Designing an antibody against a Paenibacillus HPr domain-containing protein

Let us begin with a leucine on a helix of the target, lying just where the two antibody chains meet. It belongs to an HPr domain-containing protein from Paenibacillus, and our binder is an antibody Fv. Every structure and binding outcome here is a computational estimate, and none has been measured.

Target sequence: MRVHDITLTRDFSSDDLKSISIKAGRYLSEIILLKPDAVIDAKSLLGMMLYPLKKGFVITIRTKGKDEEEALDFMCEIMDSRQSGDVVLKAGGMV

Starting design: VH: QVQLVQSGAEVKKPGSSVKVSCKASGGTFSDLVIHWVRQAPGQGLEWMGIIIIAMDFTYYNQRFKGRVTITADESTSTAYMELSSLRSEDTAVYYCARNILTPGNSPVLDVWGQGTLVTVSS VL: DIVMTQTPLSLSVTPGQPASISCRSSQSVVFPNGTNFLHWYLQKPGQSPQLLIYEASNRFSGVPDRFSGSGSGTDFTLKISRVEAEDVGVYYCMQTLSDVLTFGQGTKLEIK

The predicted pose of the binder on its target:
């Protein structure tokens, strides 16, 4: 299981969230977004839409499964939030 | 407390369209999430689609996607469901219902409109 | 689509006796947090559906404690400990795990 906190650098439109959920669905691993008041399945289109993701929110990304590292790197990259000291968690997009 | 009041019964011919209204009161309309569900006479419940007003987002059951359009008008606090190319099989009671999220993060439909009977006959 | 199958489709119960309704899903309705996204509705004659039980086992506000839900994964049960005349109607299970919400066929409860 892999876990990484990100700070969102932008708001996410309905088109953004649709793209994220479709691409997240290509991974075998569970992909969960955690915030204080919600648990979001990144693969669920409606789950992503029901909880607005806004600039400045701190979100915990949790991945669990065979491709969990690739899934985490993908989510960190597509959510446009990279901690400059946390490059090792970008394996999917960087490897 | 949110209340949903729907438009009255309609009789339609095959091939025409129907637009059912769902007026919301007792809340902030732009925060509402509204589902549409239908029930043919003597039959069970069938989910048609959802509108998330704050996101300007709609999603439809694939069974209806080509024929159903769900909209909202914030100035009148009213959601609409339009079903086109009507067939006799579309004879049903059409409900709007509000989505809430439970403490366990589950979507549920807690407030329902009274229903609108649409009869399609030649 | 997740197919929801209810049994029985109809039942007739003597007032004061218990009733039990089964709902089975074609695949798991468990959300990653362990919650069952399975809910029960009652539609009384001539009325809109009303929420009874959410997340398999939690009674919605105002629902009498003679109603209880149980089950996990794919198999769920609604029980009424002592059926009253006001319990007449059609009971539906519904899942909200998938992006397409689906209902069971309904179980008609009658008083005999």
């Amino acid at each position: 299981m892999r876990v990484h906190d990100i700070t969102l650098t932008r708001d996410f439109s309905s088109d953004d969230l649709k793209s994220i959920s479709i691409k997240a669905g290509r991974y075998l691993s569970e992909i969960i977004l955690l915030k204080p008041d919600a648990v979001i399945d990144a693969k669920s289109l409606l789950g992503m839409m029901l909880y607005p993701l806004k600039k400045g929110f701190v979100i915990t990304i949790r991945t669990k499964g065979k491709d969990e590292e690739e899934a985490l790197d993908f989510m960190c990259e597509i959510m446009d939030s990279r901690q400059s000291g946390d490059v090792v968690l970008k394996a999917g997009g960087m490897v | 407390q949110v209340q949903l009041v729907q438009s009255g019964a309609e009789v339609k011919k095959p091939g025409s369209s129907v637009k059912v209204s769902c007026k919301a009161s007792g809340g902030t309309f732009s925060d509402l999430v509204i589902h549409w569900v239908r029930q043919a006479p003597g039959q069970g419940l069938e989910w048609m689609g959802i509108i998330i007003i704050a996101m300007d987002f709609t999603y439809y059951n694939q069974r209806f996607k080509g024929r159903v359009t769900i909209t909202a008008d914030e100035s009148t606090s009213t959601a609409y469901m339009e079903l086109s190319s009507l067939r006799s099989e579309d004879t049903a009671v059409y409900y709007c219902a509000r989505n809430i999220l439970t403490p366990g993060n589950s979507p549920v439909l807690d407030v329902w409109g009274q229903g609108t009977l649409v009869t399609v006959s030649s | 689509d997740i197919v929801m199958t209810q049994t029985p489709l109809s039942l007739s119960v003597t007032p004061g006796q218990p009733a039990s309704i089964s709902c089975r899903s074609s695949q798991s309705v468990v959300f990653p947090n362990g919650t069952n996204f399975l809910h029960w509705y009652l539609q009384k004659p001539g009325q809109s559906p009303q929420l009874l039980i959410y997340e398999a086992s939690n009674r919605f506000s105002g629902v009498p404690d003679r109603f209880s839900g149980s089950g996990s994964g794919t198999d769920f049960t609604l029980k009424i400990s002592r059926v009253e005349a006001e319990d007449v109607g059609v009971y539906y299970c519904m899942q909200t795990l998938s992006d397409v919400l689906t209902f069971g066929q309904g179980t008609k409860l009658e008083i005999k």

Residues are numbered sequentially along each chain, without an antibody numbering scheme. Our leucine is target L46, which forms a hydrophobic patch with L45, M49 and L50. Heavy-chain CDR-H2 covers this patch, while light-chain D99 meets it beside target S44. Nearby, CDR-L1 lies across strands bearing target I32, V39 and D41, and CDR-H3 reaches target V39 and Y51. This design is our first running best.

1. With heavy-chain F57V and Y59L and light-chain D99I, computed binding goes down sharply. The original aromatic rings cover target L45 and its neighbours, and the aspartate hydrogen-bonds to target S44 and the backbone of L45 and L46. Isoleucine's side chain cannot make those bonds, but the variant has no reliably modelled complex, and we cannot single out one mutation.

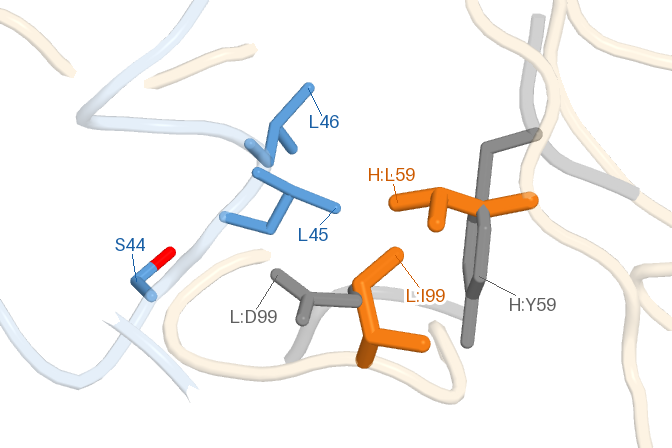
Light-chain D99I and heavy-chain Y59L beside target S44, L45 and L46, with old side chains in gray, new ones in orange and target residues in blue. Throughout, dashed lines are the polar contacts of just the one model drawn; only those that persist from model to model count as bonds in the text.

2. Heavy-chain I52L, F57V and L101A together give a far poorer predicted binder. In the running best, I52 rests against target M49 and L50, F57 against S14, L45 and M49, and L101 against Y51. Reshaping or shrinking them plausibly loosens the hydrophobic fit, though the new pose is too uncertain to read.

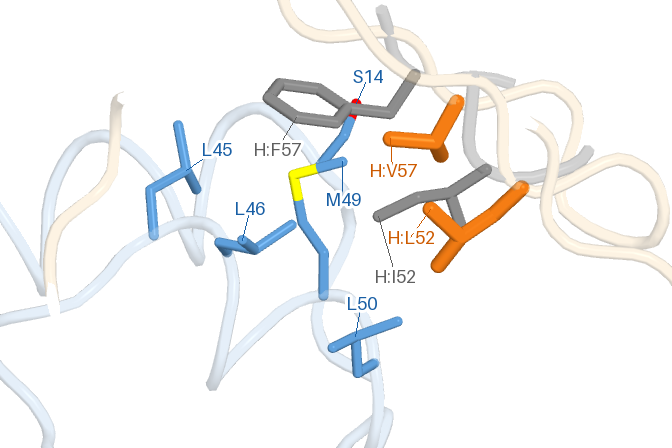
Heavy-chain F57V and I52L with target S14, L45, L46, M49 and L50.

3. The variant carrying heavy-chain F57Y and N105S underperforms in silico. Tyrosine keeps target L45 and M49 but loses S14. Serine preserves the hydrogen bond to the backbone of target V39 and gives up the one to Y51, perhaps because it is shorter. Either loss could matter.

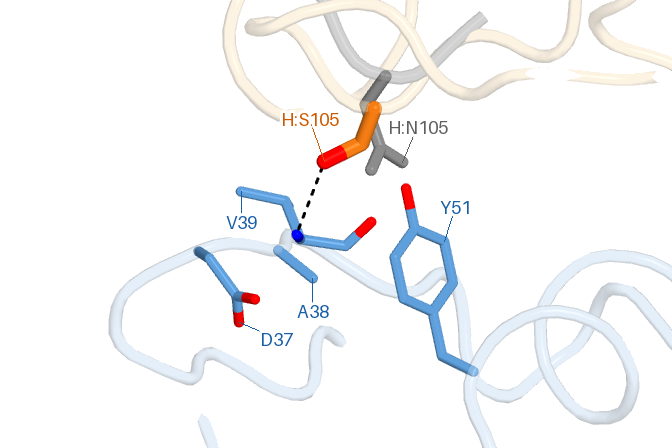
Heavy-chain N105S near target D37, A38, V39 and Y51.

4. Heavy-chain M55L paired with light-chain D99Y is strongly disfavored by the calculation. The methionine originally touches target S14, and the aspartate makes its hydrogen bonds around target S44. A bulky ring seems ill suited to that small polar site, but no dependable pose emerges to confirm this. The starting design remains the running best.

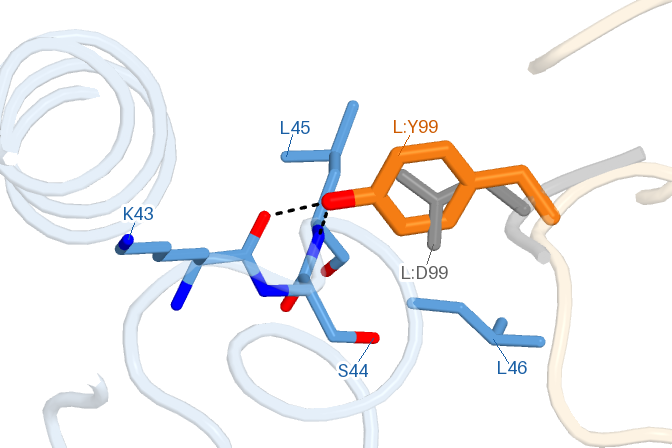
Light-chain D99Y with target K43, S44, L45 and L46.

5. Now take heavy-chain V33A with light-chain V30L: computed binding goes up. Alanine only grazes target L50, which valine pressed against, yet heavy-chain N99 and L101 now reach L50, and light-chain F31 gains target I32. The smaller side chain may let CDR-H3 settle closer. Light-chain position 30 has no lasting target contact in either form, but could contribute indirectly. Both mutations carry forward.

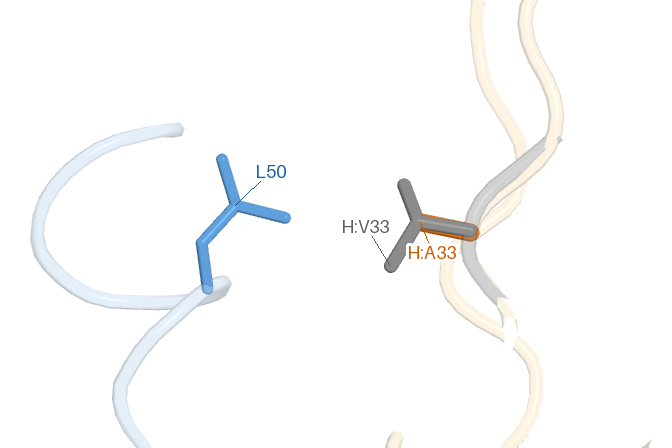
Heavy-chain V33A beside target L50.

6. Light-chain P32F, in CDR-L1, outperforms the running best in silico. Proline here contacts target E30 and I32, and phenylalanine keeps both while extending to D41, suggesting that a broad ring covers the strand surface better. Light-chain F31 gives up target I32, while target S14 gains a backbone hydrogen bond from heavy-chain M55 and contact with heavy-chain F57. This mutation is kept.

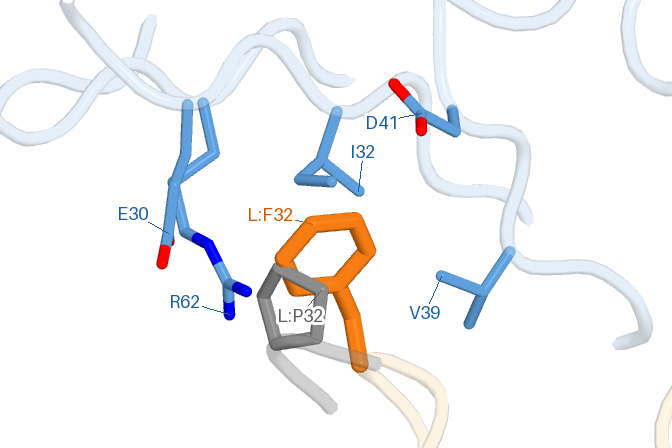
Light-chain P32F with target E30, I32, V39, D41 and R62.

7. Heavy-chain T58A leaves computed binding about the same. Although it sits between the aromatic residues of CDR-H2, neither side chain engages the target consistently. The backbone hydrogen bond between heavy-chain M55 and target S14 disappears, so that bond apparently adds little. The running best retains threonine.

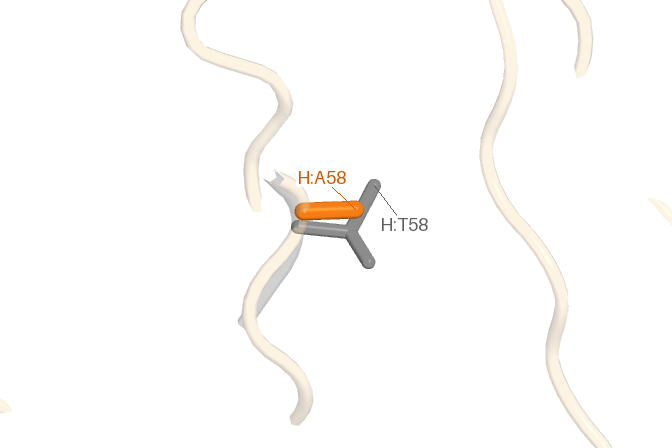
Heavy-chain T58A, with no target residue near enough to draw.

8. Combining heavy-chain F57Y with light-chain F32N makes a much poorer predicted binder. The running best has one phenylalanine on target S14, L45 and M49 and the other on target E30, I32 and D41. Disturbing both surfaces may be too costly, although the variant cannot be placed on the target with any certainty.

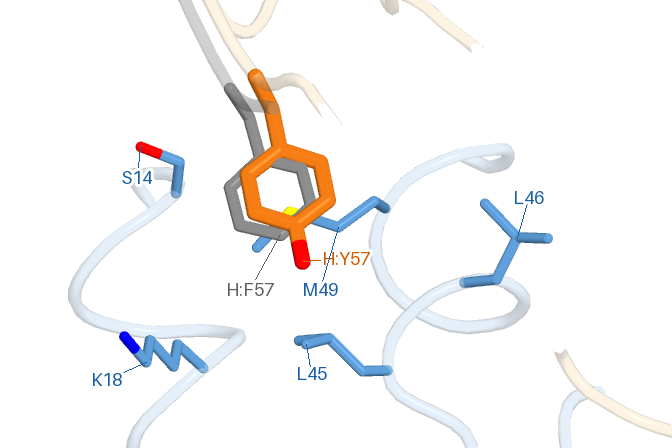
Heavy-chain F57Y among target S14, K18, L45, L46 and M49.

9. Light-chain L101F, in CDR-L3, is neither favored nor disfavored by the calculation. Leucine scarcely reaches target L46, whereas phenylalanine sits against it. Meanwhile heavy-chain N99 loses target L50, so a gain and a loss may cancel. The running best is unchanged.

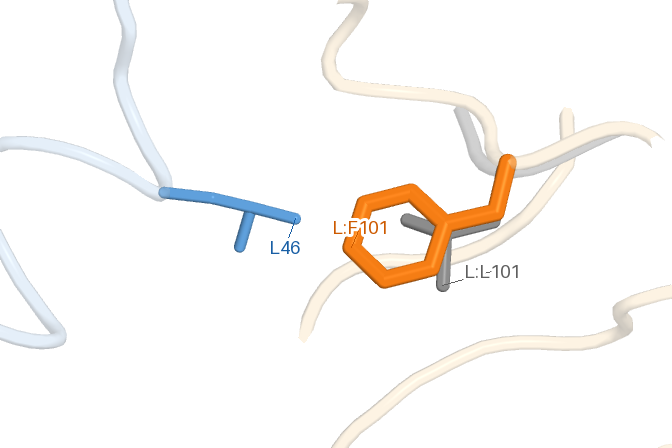
Light-chain L101F beside target L46.

10. With heavy-chain N105G alone, computed binding goes down steeply. In the current running best, this CDR-H3 asparagine lies against target A38, while glycine merely brushes V39. Light-chain F32 also loses target D41, and heavy-chain M55 loses its bond to target S14. Glycine removes the side chain and frees the backbone, so a less settled loop may explain these wider effects.

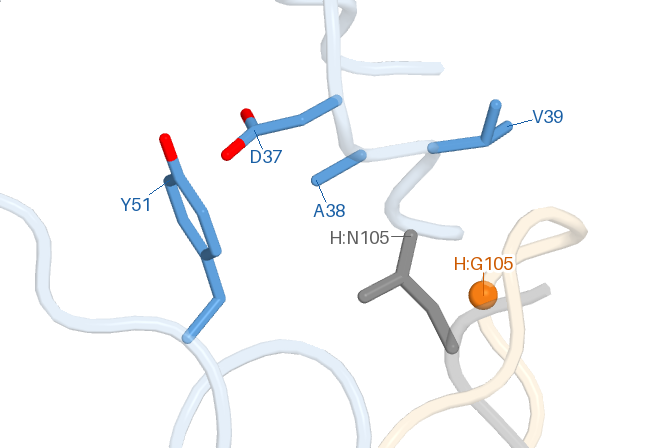
Heavy-chain N105G with target D37, A38, V39 and Y51.

11. Light-chain D99E underperforms in silico. Glutamate keeps the charge and the hydrogen bonds to target S44 and the L45 and L46 backbone, but no longer nestles against L45. Heavy-chain I50 and N99 also lose target L46 and L50, respectively. The extra methylene may hold the antibody a little away from the helix, implying that length matters as well as charge.

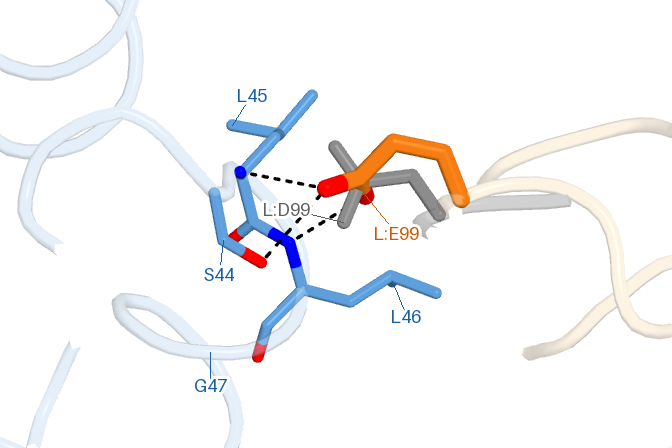
Light-chain D99E alongside target S44, L45, L46 and G47.

12. Next come heavy-chain I52V and F57K with light-chain F32I, a combination the calculation heavily disfavors. Each replacement covers less of the target: valine loses L50, lysine loses L45, and isoleucine loses D41. Lysine does form a salt bridge with target D15, but an exposed charge pair seems insufficient to repay the lost packing.

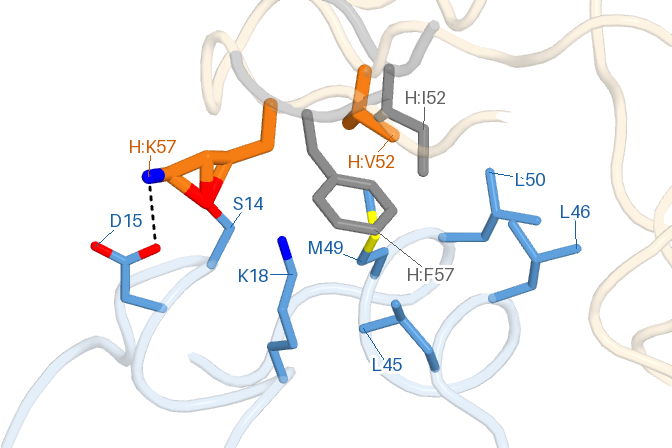
Heavy-chain F57K and I52V with target residues including S14, D15, L45, M49 and L50.

13. Light-chain F32H is a poorer predicted binder. Histidine holds on to target E30 and I32 but misses D41, just as proline and isoleucine do. Since this mutation comes alone, we can reasonably infer that the site prefers phenylalanine's larger, less polar ring.

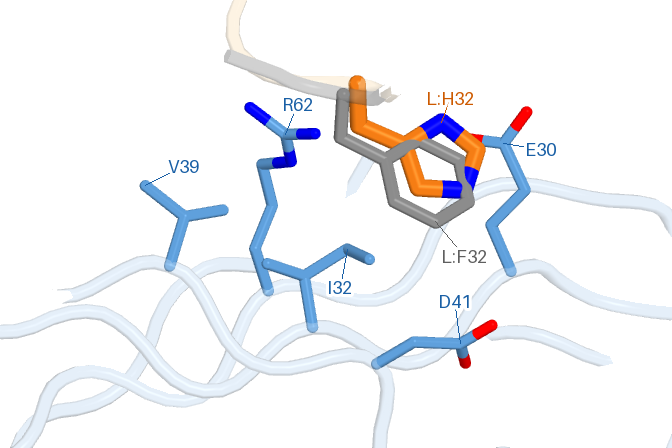
Light-chain F32H near target E30, I32, V39, D41 and R62.

14. For heavy-chain N99P, computed binding goes down. Asparagine contacts target L50, while proline makes no consistent contact. Heavy-chain L101 moves from target L50 to Y51, heavy-chain N105 gains packing and a backbone hydrogen bond with Y51, and heavy-chain F57 loses target S14. Proline's restricted backbone may steer CDR-H3 away from the hydrophobic patch.

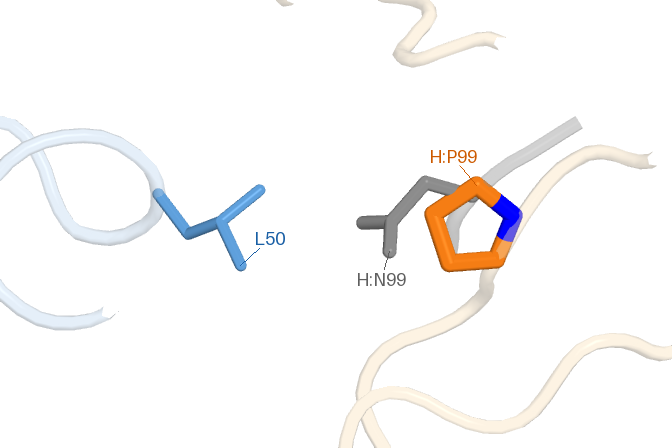
Heavy-chain N99P beside target L50.

15. A variant with heavy-chain D31N and N105G and light-chain L101F underperforms by a wide margin in silico. Position 31 stays off the interface, phenylalanine meets target L46, and glycine again trades target A38 for a faint touch of V39. The losses seen in variant 10 recur, and light-chain D99 loses packing against target S44. N105G is the likeliest cause, given its large effect alone.

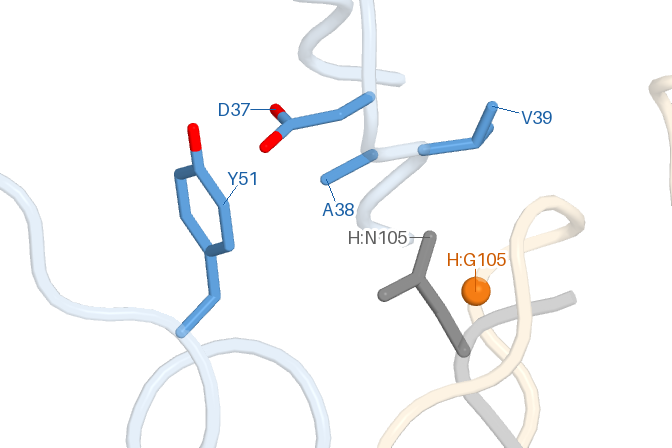
Heavy-chain N105G alongside target D37, A38, V39 and Y51.

16. Heavy-chain L101T performs about level with the running best in silico. Leucine contacts target L50, whereas threonine contacts Y51, and heavy-chain N99 also lets go of L50. This position appears to tolerate a smaller, more polar residue, which suggests that leaving L50 does not fully explain variant 14. Leucine stays.

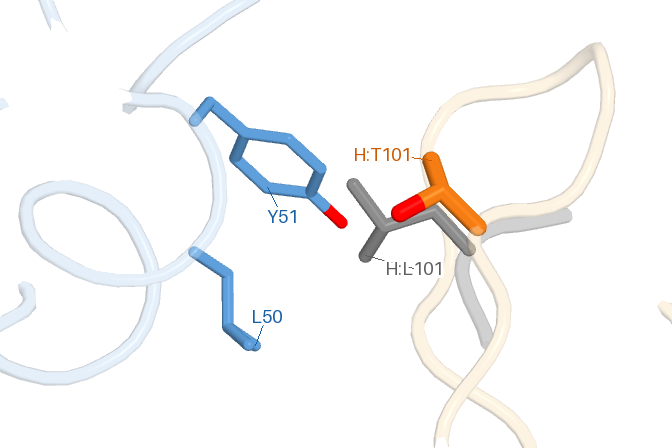
Heavy-chain L101T with target L50 and Y51.

17. Light-chain V29L, F37L and L101F together yield a better predicted binder. Phenylalanine again settles against target L46, while positions 29 and 37 have no persistent target contact before or after. Heavy-chain N99 loses target L50, and light-chain D99 loses packing with target L45. Because L101F alone is neutral, the other mutations may help by adjusting the light-chain loops, but the contacts do not explain the gain. All three enter the running best.

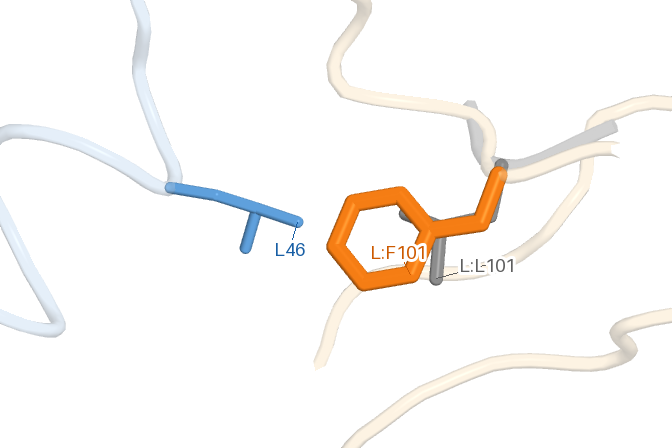
Light-chain L101F next to target L46.

18. With heavy-chain F57E and light-chain F31Y and D99W, computed binding goes down greatly. Glutamate leaves target L45, hydrogen-bonds to S14 and forms a salt bridge with K18, but sits near the like-charged D15. Tyrosine bonds to target D41 and loses V39. Tryptophan touches target L46 but makes none of the aspartate's hydrogen bonds. The whole pose shifts, with heavy-chain I52 and L101 replacing Y59 on target L46, so the individual effects are hard to separate.

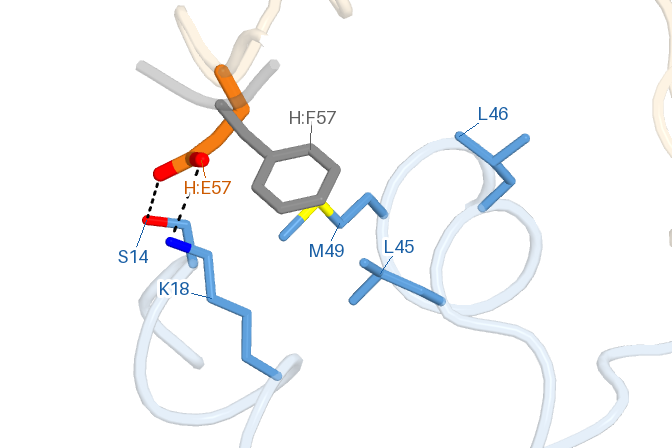
Heavy-chain F57E among target S14, K18, L45, L46 and M49.

The best design overall is variant 17, a far better predicted binder than the start, with a confidently modelled interface. It carries heavy-chain V33A and light-chain V29L, V30L, P32F, F37L and L101F.

Final design: VH: QVQLVQSGAEVKKPGSSVKVSCKASGGTFSDLAIHWVRQAPGQGLEWMGIIIIAMDFTYYNQRFKGRVTITADESTSTAYMELSSLRSEDTAVYYCARNILTPGNSPVLDVWGQGTLVTVSS VL: DIVMTQTPLSLSVTPGQPASISCRSSQSLLFFNGTNLLHWYLQKPGQSPQLLIYEASNRFSGVPDRFSGSGSGTDFTLKISRVEAEDVGVYYCMQTLSDVFTFGQGTKLEIK

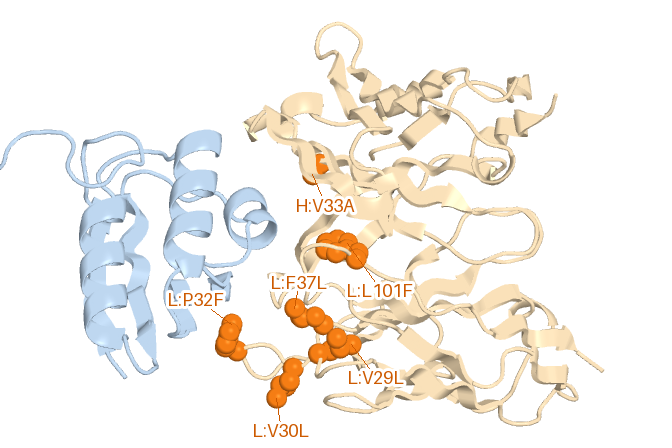
The whole final complex, with the target in pale blue, the binder in pale orange and side chains that differ from the start as orange spheres.

So what does this target want? The predictions favor a hydrophobic cover for target L45, L46, M49 and L50, supplied by heavy-chain I50, I52, F57, Y59, L101 and P107 and light-chain F101. They favor a short acid, aspartate, at light-chain 99, bonding to target S44 and the adjoining helix backbone. Over the strands, they prefer phenylalanine at light-chain 32, spanning target E30, I32 and D41, with light-chain F31 and N33 beside it on target V39. Asparagine remains the choice at heavy-chain 105, next to target A38.

The predictions argue against glycine at heavy-chain 105, proline at heavy-chain 99, histidine at light-chain 32 and a longer acid at light-chain 99. Every variant replacing heavy-chain F57 is also disfavored, even with a new salt bridge, although each carries other mutations. What they favor is keeping the aromatic cover and the aspartate's hydrogen bonds intact while the surrounding side chains are adjusted.